# Side-chain swaps in a minibinder against a DUF1841 protein

The target is a bacterial DUF1841 family protein.

Target sequence: MKKYDPHTAPVPEDWNLLDEAERIELIKRYHKKARVKLPNATLHAGIHTGVENQIAMGDETPVARTIERLLDEGLDRHDALHAVGAALAHHIHAIMANPETAPGEDAYYQELEALTARKWRES

Starting minibinder: MEKLEKIKENSPLDRQTKRLLIKIFPLMKPDKKEELIKAGDEKGLAELEADDEKFLEEVYDLMKEEVGFLKEILKGAKKGRKQ

Predicted structure:
Amino acid sequence: MKKYDPHTAPVPEDWNLLDEAERIELIKRYHKKARVKLPNATLHAGIHTGVENQIAMGDETPVARTIERLLDEGLDRHDALHAVGAALAHHIHAIMANPETAPGEDAYYQELEALTARKWRES
Amino acid sequence: MEKLEKIKENSPLDRQTKRLLIKIFPLMKPDKKEELIKAGDEKGLAELEADDEKFLEEVYDLMKEEVGFLKEILKGAKKGRKQ
């Protein structure tokens, strides 16, 4: 896999051959070319990687079907990745705040089920 | 790295998400080091190299900023900007 474009799902076999650093570098290259200003380019690419990894797991997580649902609601794939990415980043941030009492993955999955394109209008 | 080990052990996340936490955070440290060198911030550089807990606090703050950033992008997308 030579190039990452968030608007096109990577082929799972090609994605799975990359290590994490390679995945992060491809995603950073995309955002650098797009001239997107980021709080931290490596961290943002890491969130993209986490979401793309979970999509590549298929039915083991609700992420792939959540992306498809958000596409049906009118988000493009990059915006859908960002919606799931916000939930993932929020979940990781909560774990870092209190590792001893961290929320379970059910909390993350419930947040995904609650995502809609409309829900982001006021929050 | 003690806090990171607790996150790894106590996190209910799947293996892929745990692997990402373990691999992302260390990759951010060289980037932060280069940033401090460019700024001439010798005190910040010494603190970064001496104390992993200080670095993890900065990652925590950056994660908060990332959440805020993603929410702001999504507000634009939901409104159908330029469409």

Every structure and outcome here is computed, so each is a plausible prediction that no experiment has checked.

## M28N and L56I

What happens if the binder's M28 becomes asparagine and its L56 becomes isoleucine?

Prediction: The variant scores far below the starting design, and the binder has no dependable placement. M28, in helix 2, originally rests on target T42 and L43, while L56, in helix 4, only grazes target M96. A shorter, polar residue at 28 probably covers its patch poorly, though neither swap is tested alone.

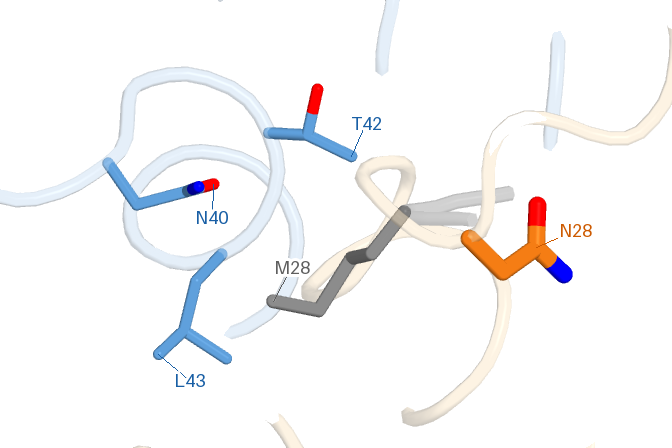
M28N, with the variant overlaid on the earlier pose: old side chain gray, new one orange, and target N40, T42 and L43 blue. Dashes in these pictures mark polar contacts in a single prediction; the text goes by what most predictions agree on, which may be fewer bonds.

## L13V, Y60R, K75N and K82N

How does the binder fare with valine at 13, arginine at 60 and asparagines at 75 and 82?

Prediction: Modelled affinity is higher, and this variant becomes the running best. Where L13 meets target H91 and I95, V13 sits against T61, Y108 and Y109, a patch that may suit a compact hydrophobic group. R60 keeps the tyrosine's contacts with target M96 and A97 but loses those with H93. Neither asparagine holds a steady contact, and binder S11 gains target E105. The credit cannot be divided among the swaps.

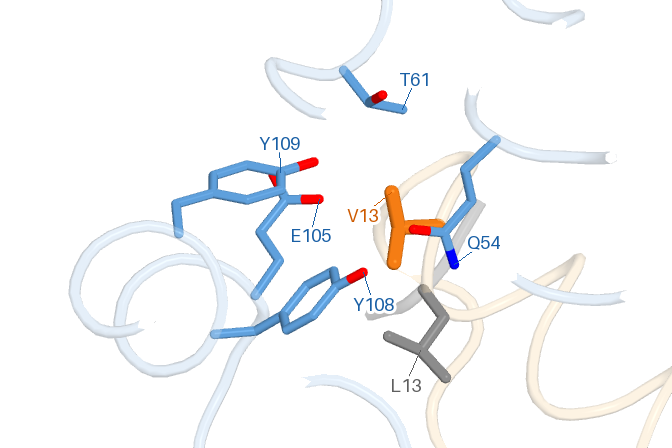
L13V near target T61, Y108 and Y109, with the old binder overlaid on the new pose.

## S11F, L21N, M63F and L74I

What follows from phenylalanines at 11 and 63, asparagine at 21 and isoleucine at 74?

Prediction: Computed binding is greatly reduced, and no reliable complex emerges. In the running best, S11 hydrogen-bonds to target E105, L21 covers target I92 and M96, and L74 meets target H82 and A83. M63 nestles among target L43, I47, A89, I92 and H93. A rigid ring in that pocket or a polar group at 21 could each be disruptive.

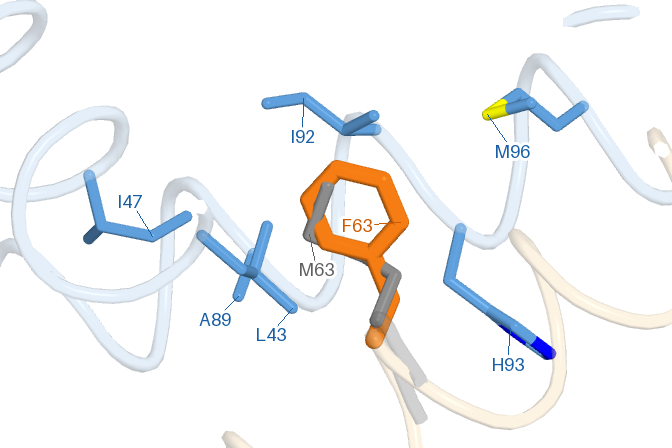
M63F among target L43, I47, A89, I92 and H93.

## V13L and F69Y

What if position 13 returns to leucine while F69 gains a hydroxyl?

Prediction: This pair scores far below the running best, leaving the binder's position uncertain. Beforehand, V13 lies on target T61, Y108 and Y109, and F69 on target L38 and P39. The starting design tolerates leucine at 13, which casts suspicion on a hydroxyl beside those nonpolar loop residues.

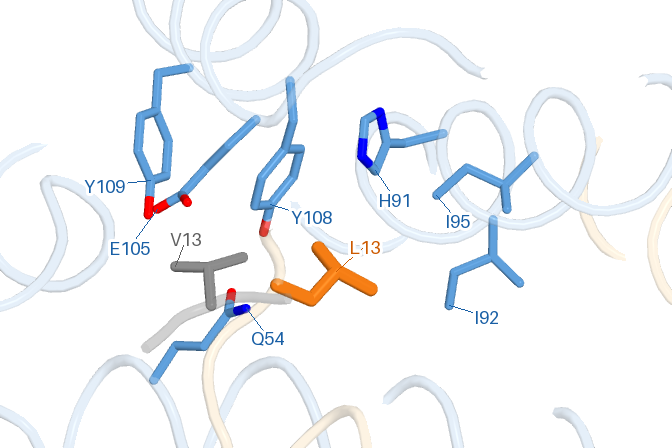
V13L with target Q54, H91, I95, Y108 and Y109.

## K6H, L62K, E66A and L70T

How do histidine at 6, lysine at 62, alanine at 66 and threonine at 70 act together?

Prediction: Expected affinity is much lower, with no trustworthy arrangement of the chains. K6 and L62 have little contact to lose. Alanine, however, cannot form E66's hydrogen bond to target H44, and threonine offers less nonpolar surface than L70 sets against target H82, G85 and A86. Either loss may matter.

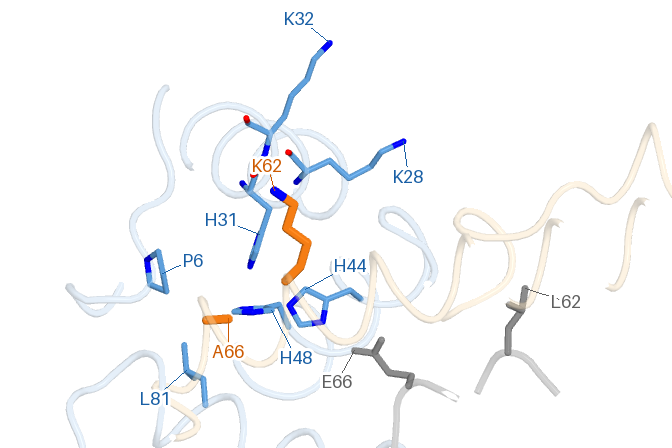
E66A and L62K, overlaid on the earlier pose, with target residues including K28, H31, H44 and H48.

## T17V and Q83V

What do valines do in place of the polar T17 and Q83?

Prediction: Modelled binding is improved, and both swaps join the running best. V17 touches target I92 as threonine does, but a methyl in place of the hydroxyl plausibly suits that greasy neighbour. At the binder's tail, V83 reaches target V36 and H82, where Q83 has no lasting partner. Binder K3 and I7 also gain target P99. Either swap could be responsible.

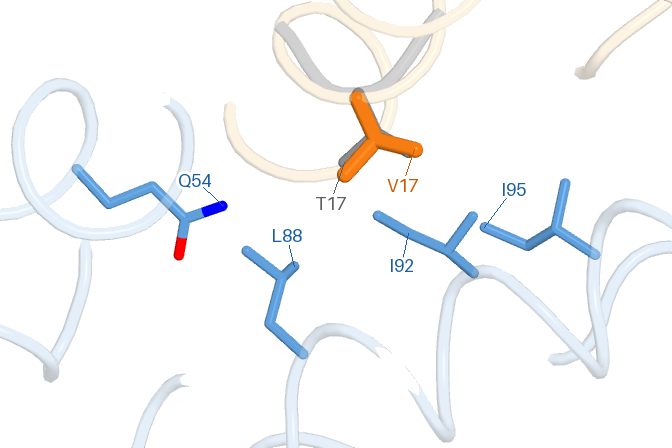
T17V beside target Q54, L88, I92 and I95.

## I7V, L21A, M63L and L74V

What comes of shortening I7, L21, M63 and L74 while keeping them nonpolar?

Prediction: Computed affinity is far lower. A21 lets go of target I92 and M96, V7 of target P99, and V74 of target H82 and A83. L63 stays in the methionine's pocket but no longer reaches target I47. Thinner packing at several sites is the likely cost.

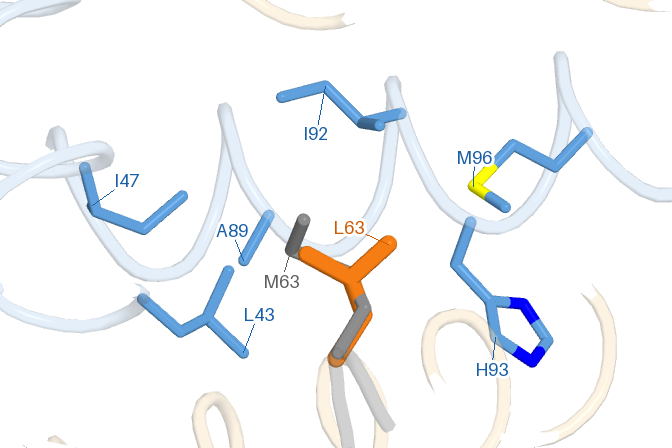
M63L among target L43, I47, A89, I92 and H93.

## I24W and M63W

And what about tryptophans at binder positions 24 and 63?

Prediction: The variant scores below the running best. The binder's I24 touches only target G46, whereas W24 adds the target's I24, L43 and I47 and a hydrogen bond to the T42 backbone. W63 loses target I47 and H93, and binder L21 and V59 both leave target M96. The bulky rings may be nudging their neighbours out of place.

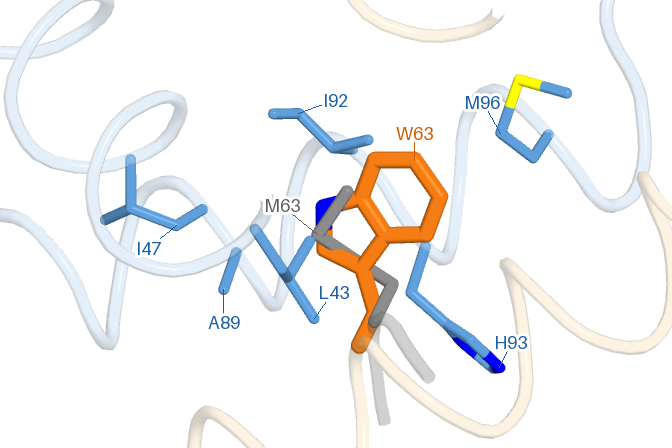
M63W with target L43, I47, I92, H93 and M96.

## K8L and L62H

What is the effect of leucine at 8 with histidine at 62?

Prediction: Expected binding is sharply reduced, and the binder finds no convincing seat. In the running best, K8 lies against target E100 and L62 against target N40. Removing a positive charge beside a glutamate may hurt, but these modest contacts do not explain so large a drop.

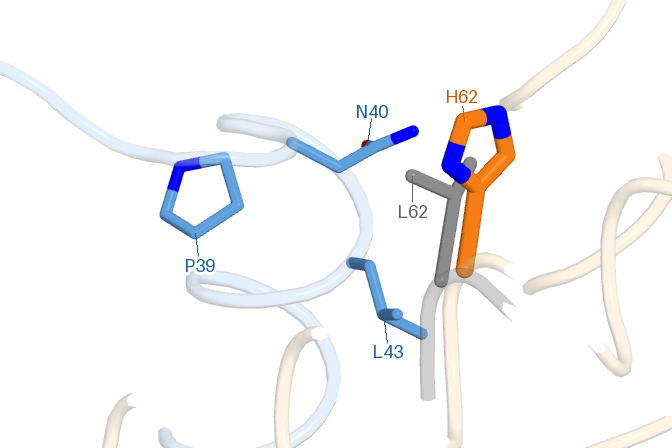
L62H near target P39, N40 and L43.

## Q16V and L62I

How do side chains that branch near the backbone, valine at 16 and isoleucine at 62, compare?

Prediction: Modelled affinity is lower. Q16 reaches target N53 and M57, while V16 meets G50 and Q54 instead. I62 keeps target N40 and adds L43, and binder V13 trades target Q54 and T61 for E105. That shift may contribute, as may the weaker helix preference of both new residues.

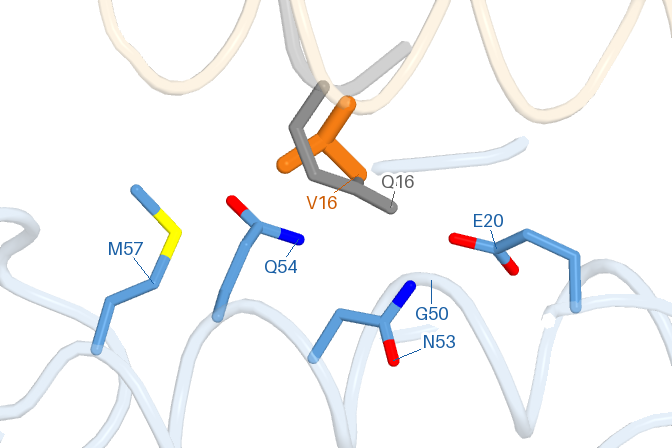
Q16V beside target G50, N53, Q54 and M57.

## I24L and K78I

What if the binder carries leucine at 24 and isoleucine at 78?

Prediction: The pair scores above the running best and is carried forward. L24 extends beyond target G46 to the target's I24, T42 and L43. K78 only brushes target R121 and S123, whereas I78 settles on target V36. Binder D31 also gains a hydrogen bond to target T42. Better nonpolar packing at either swapped site could account for the gain.

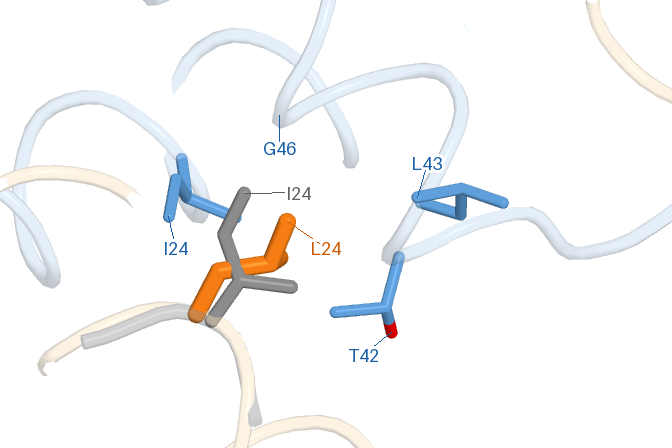
Binder I24L against target I24, T42, L43 and G46.

## K6Q and M63D

How does the complex respond to glutamine at 6 and aspartate at 63?

Prediction: Computed binding is heavily reduced. Q6 gives up the lysine's salt bridge with target E100, and D63 keeps none of the methionine's pocket contacts. Binder R60 loses the hydrogen bonds it makes to target H93 in the running best. Burying a charge among nonpolar residues is costly, so M63D is the likelier cause.

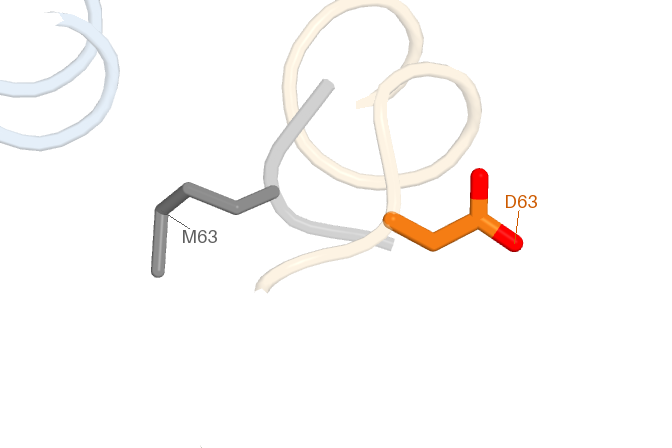
M63D, with the old binder overlaid on the new pose and no target residue drawn.

## I7L, V59A, E66D and F69M

What results from leucine at 7, alanine at 59, aspartate at 66 and methionine at 69?

Prediction: Expected affinity is much lower. L7 loses target I95, and A59 loses target M96. D66 keeps the charge but seems too short for the hydrogen bond to target H44. F69 spans target V36, L38, P39 and H44, of which M69 retains only P39. Similar chemistry apparently cannot replace reach and shape.

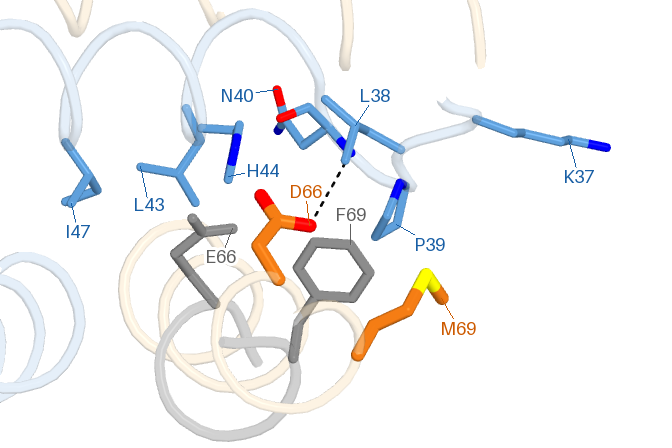
E66D and F69M near target L38, P39, H44 and I47.

## V13L and L20F

What does extra bulk on helix 2 do, with leucine at 13 and phenylalanine at 20?

Prediction: Modelled binding is reduced. L13 exchanges target T61 for E105, and F20 spreads from target T49 onto G46 and G50. Meanwhile binder D14 loses its hydrogen bond to target H91, and binder Q16 leaves target N53. These losses may outweigh the added packing.

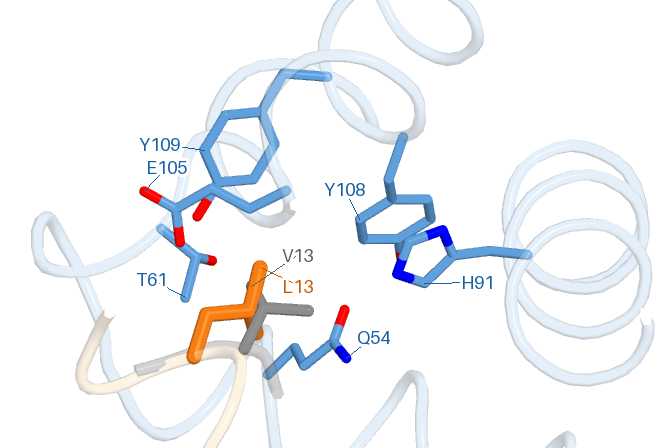
V13L among target Q54, T61, E105, Y108 and Y109.

## L24M

How does methionine compare with leucine at binder position 24?

Prediction: Computed binding is essentially unchanged, so L24 stays. M24 keeps the target's I24 but drops T42, L43 and G46, while binder E66 picks up target L43. The position appears to tolerate some variety in nonpolar shape.

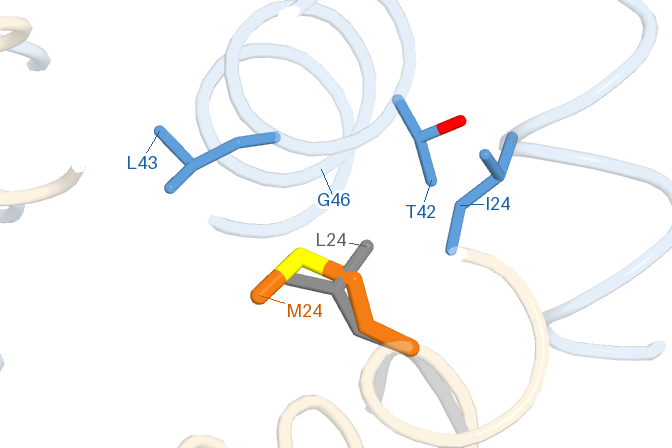
Binder L24M beside target I24, T42, L43 and G46.

## L74G

What happens when the binder's L74 loses its side chain altogether?

Prediction: Expected affinity is higher, and G74 enters the running best. Leucine contacts target D79, H82, A83 and W120, while glycine merely skims W120 and R121. Binder K71 gains target S123. The contacts alone do not explain the gain, although glycine may let this part of helix 4 and the tail settle differently.

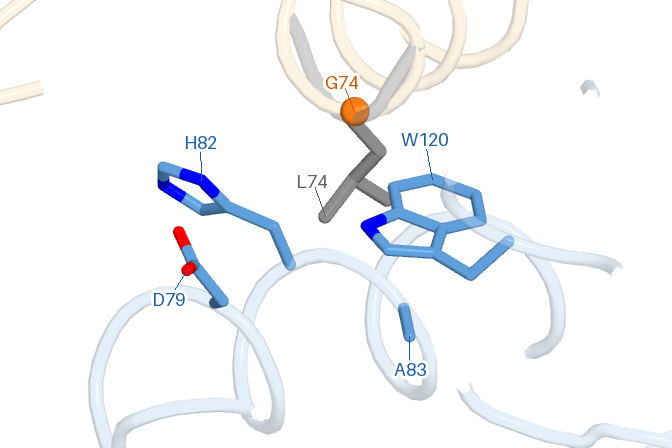
L74G with target D79, H82, A83 and W120.

## N75E and V83H

What do glutamate at 75 and histidine at 83 bring?

Prediction: The variant scores far below the running best. V83 rests on target L38 and H82, and its backbone hydrogen-bonds to target H31, H44, H48 and H82. H83 holds none of these. E75 still touches target S123 but loses the hydrogen bond to its backbone. Dislodging the tail from the histidine cluster is plausibly the larger cost.

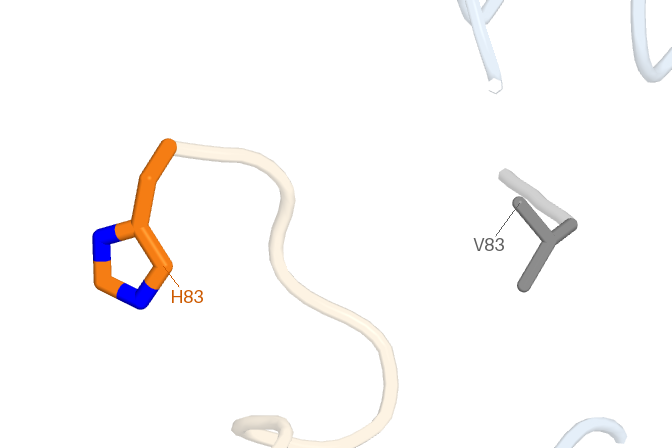
V83H, with the old binder overlaid on the new pose and no target residue drawn.

## L24E and L70Q

What if the leucines at 24 and 70 become glutamate and glutamine?

Prediction: Modelled affinity is far lower, and no well-defined complex forms. Binder L24 covers target I24, T42 and G46, and binder L70 covers target H82, G85 and A86. Glycines let side chains lie close against these target helices, where polar groups would probably shed water without finding partners.

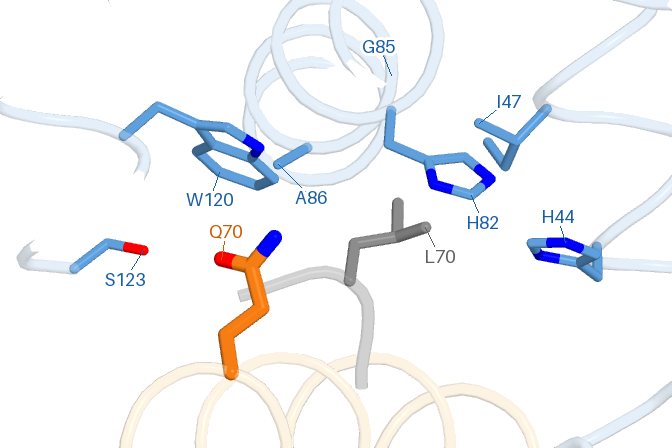
L70Q, overlaid on the earlier pose, near target H82, G85 and A86.

## K23Q

What changes when the binder's K23 becomes a neutral glutamine?

Prediction: The variant scores about level with the running best, which keeps K23. Both side chains lie against target E20. Binder R19 gains a salt bridge to that glutamate, perhaps standing in for the removed charge.

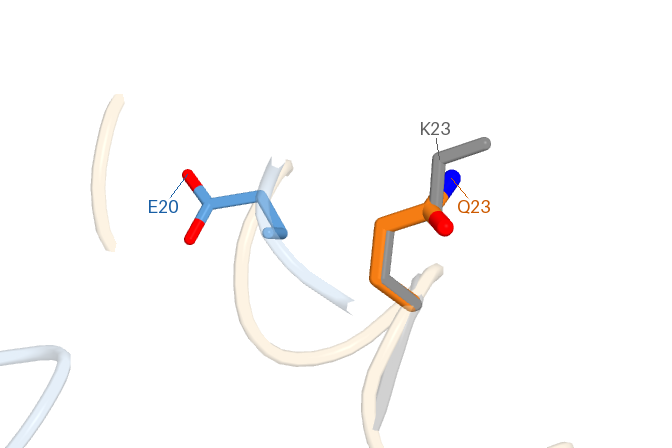
K23Q beside target E20.

## What the predictions favor

The best design overall carries L13V, T17V, I24L, Y60R, L74G, K75N, K78I, K82N and Q83V, and its predicted affinity is far higher than the starting design's.

Final sequence: MEKLEKIKENSPVDRQVKRLLIKLFPLMKPDKKEELIKAGDEKGLAELEADDEKFLEEVRDLMKEEVGFLKEIGNGAIKGRNV

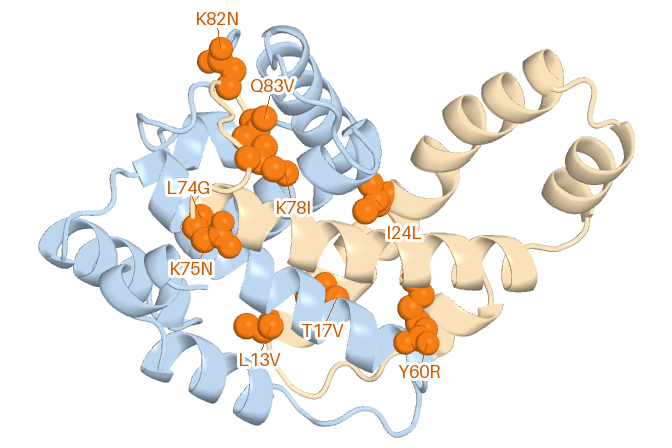
The whole final complex, with the target pale blue, the binder pale orange and side chains that differ from the start as orange spheres.

Binder helices 2 and 4 carry most of this confidently modelled interface. On helix 4, the predictions favor a long, flexible methionine at 63 for the pocket around target I47 and I92. They also favor glutamate at 66 for target H44, phenylalanine at 69 for the target loop around L38 and P39, and leucine at 70 over target G85 and A86.

On helix 2, they favor compact valines at 13 and 17 and medium-sized nonpolar residues at 21, 24 and 28, while 23 needs no charge. Toward the tail, they favor glycine at 74, isoleucine at 78 beside target V36, and a terminal valine whose backbone meets the target's histidines.

The predictions argue against polar or charged groups at the nonpolar sites, aromatic rings at 63, and shorter side chains at 21, 63 or 66. Most of these preferences come from combined swaps, so the share belonging to any one position remains an inference.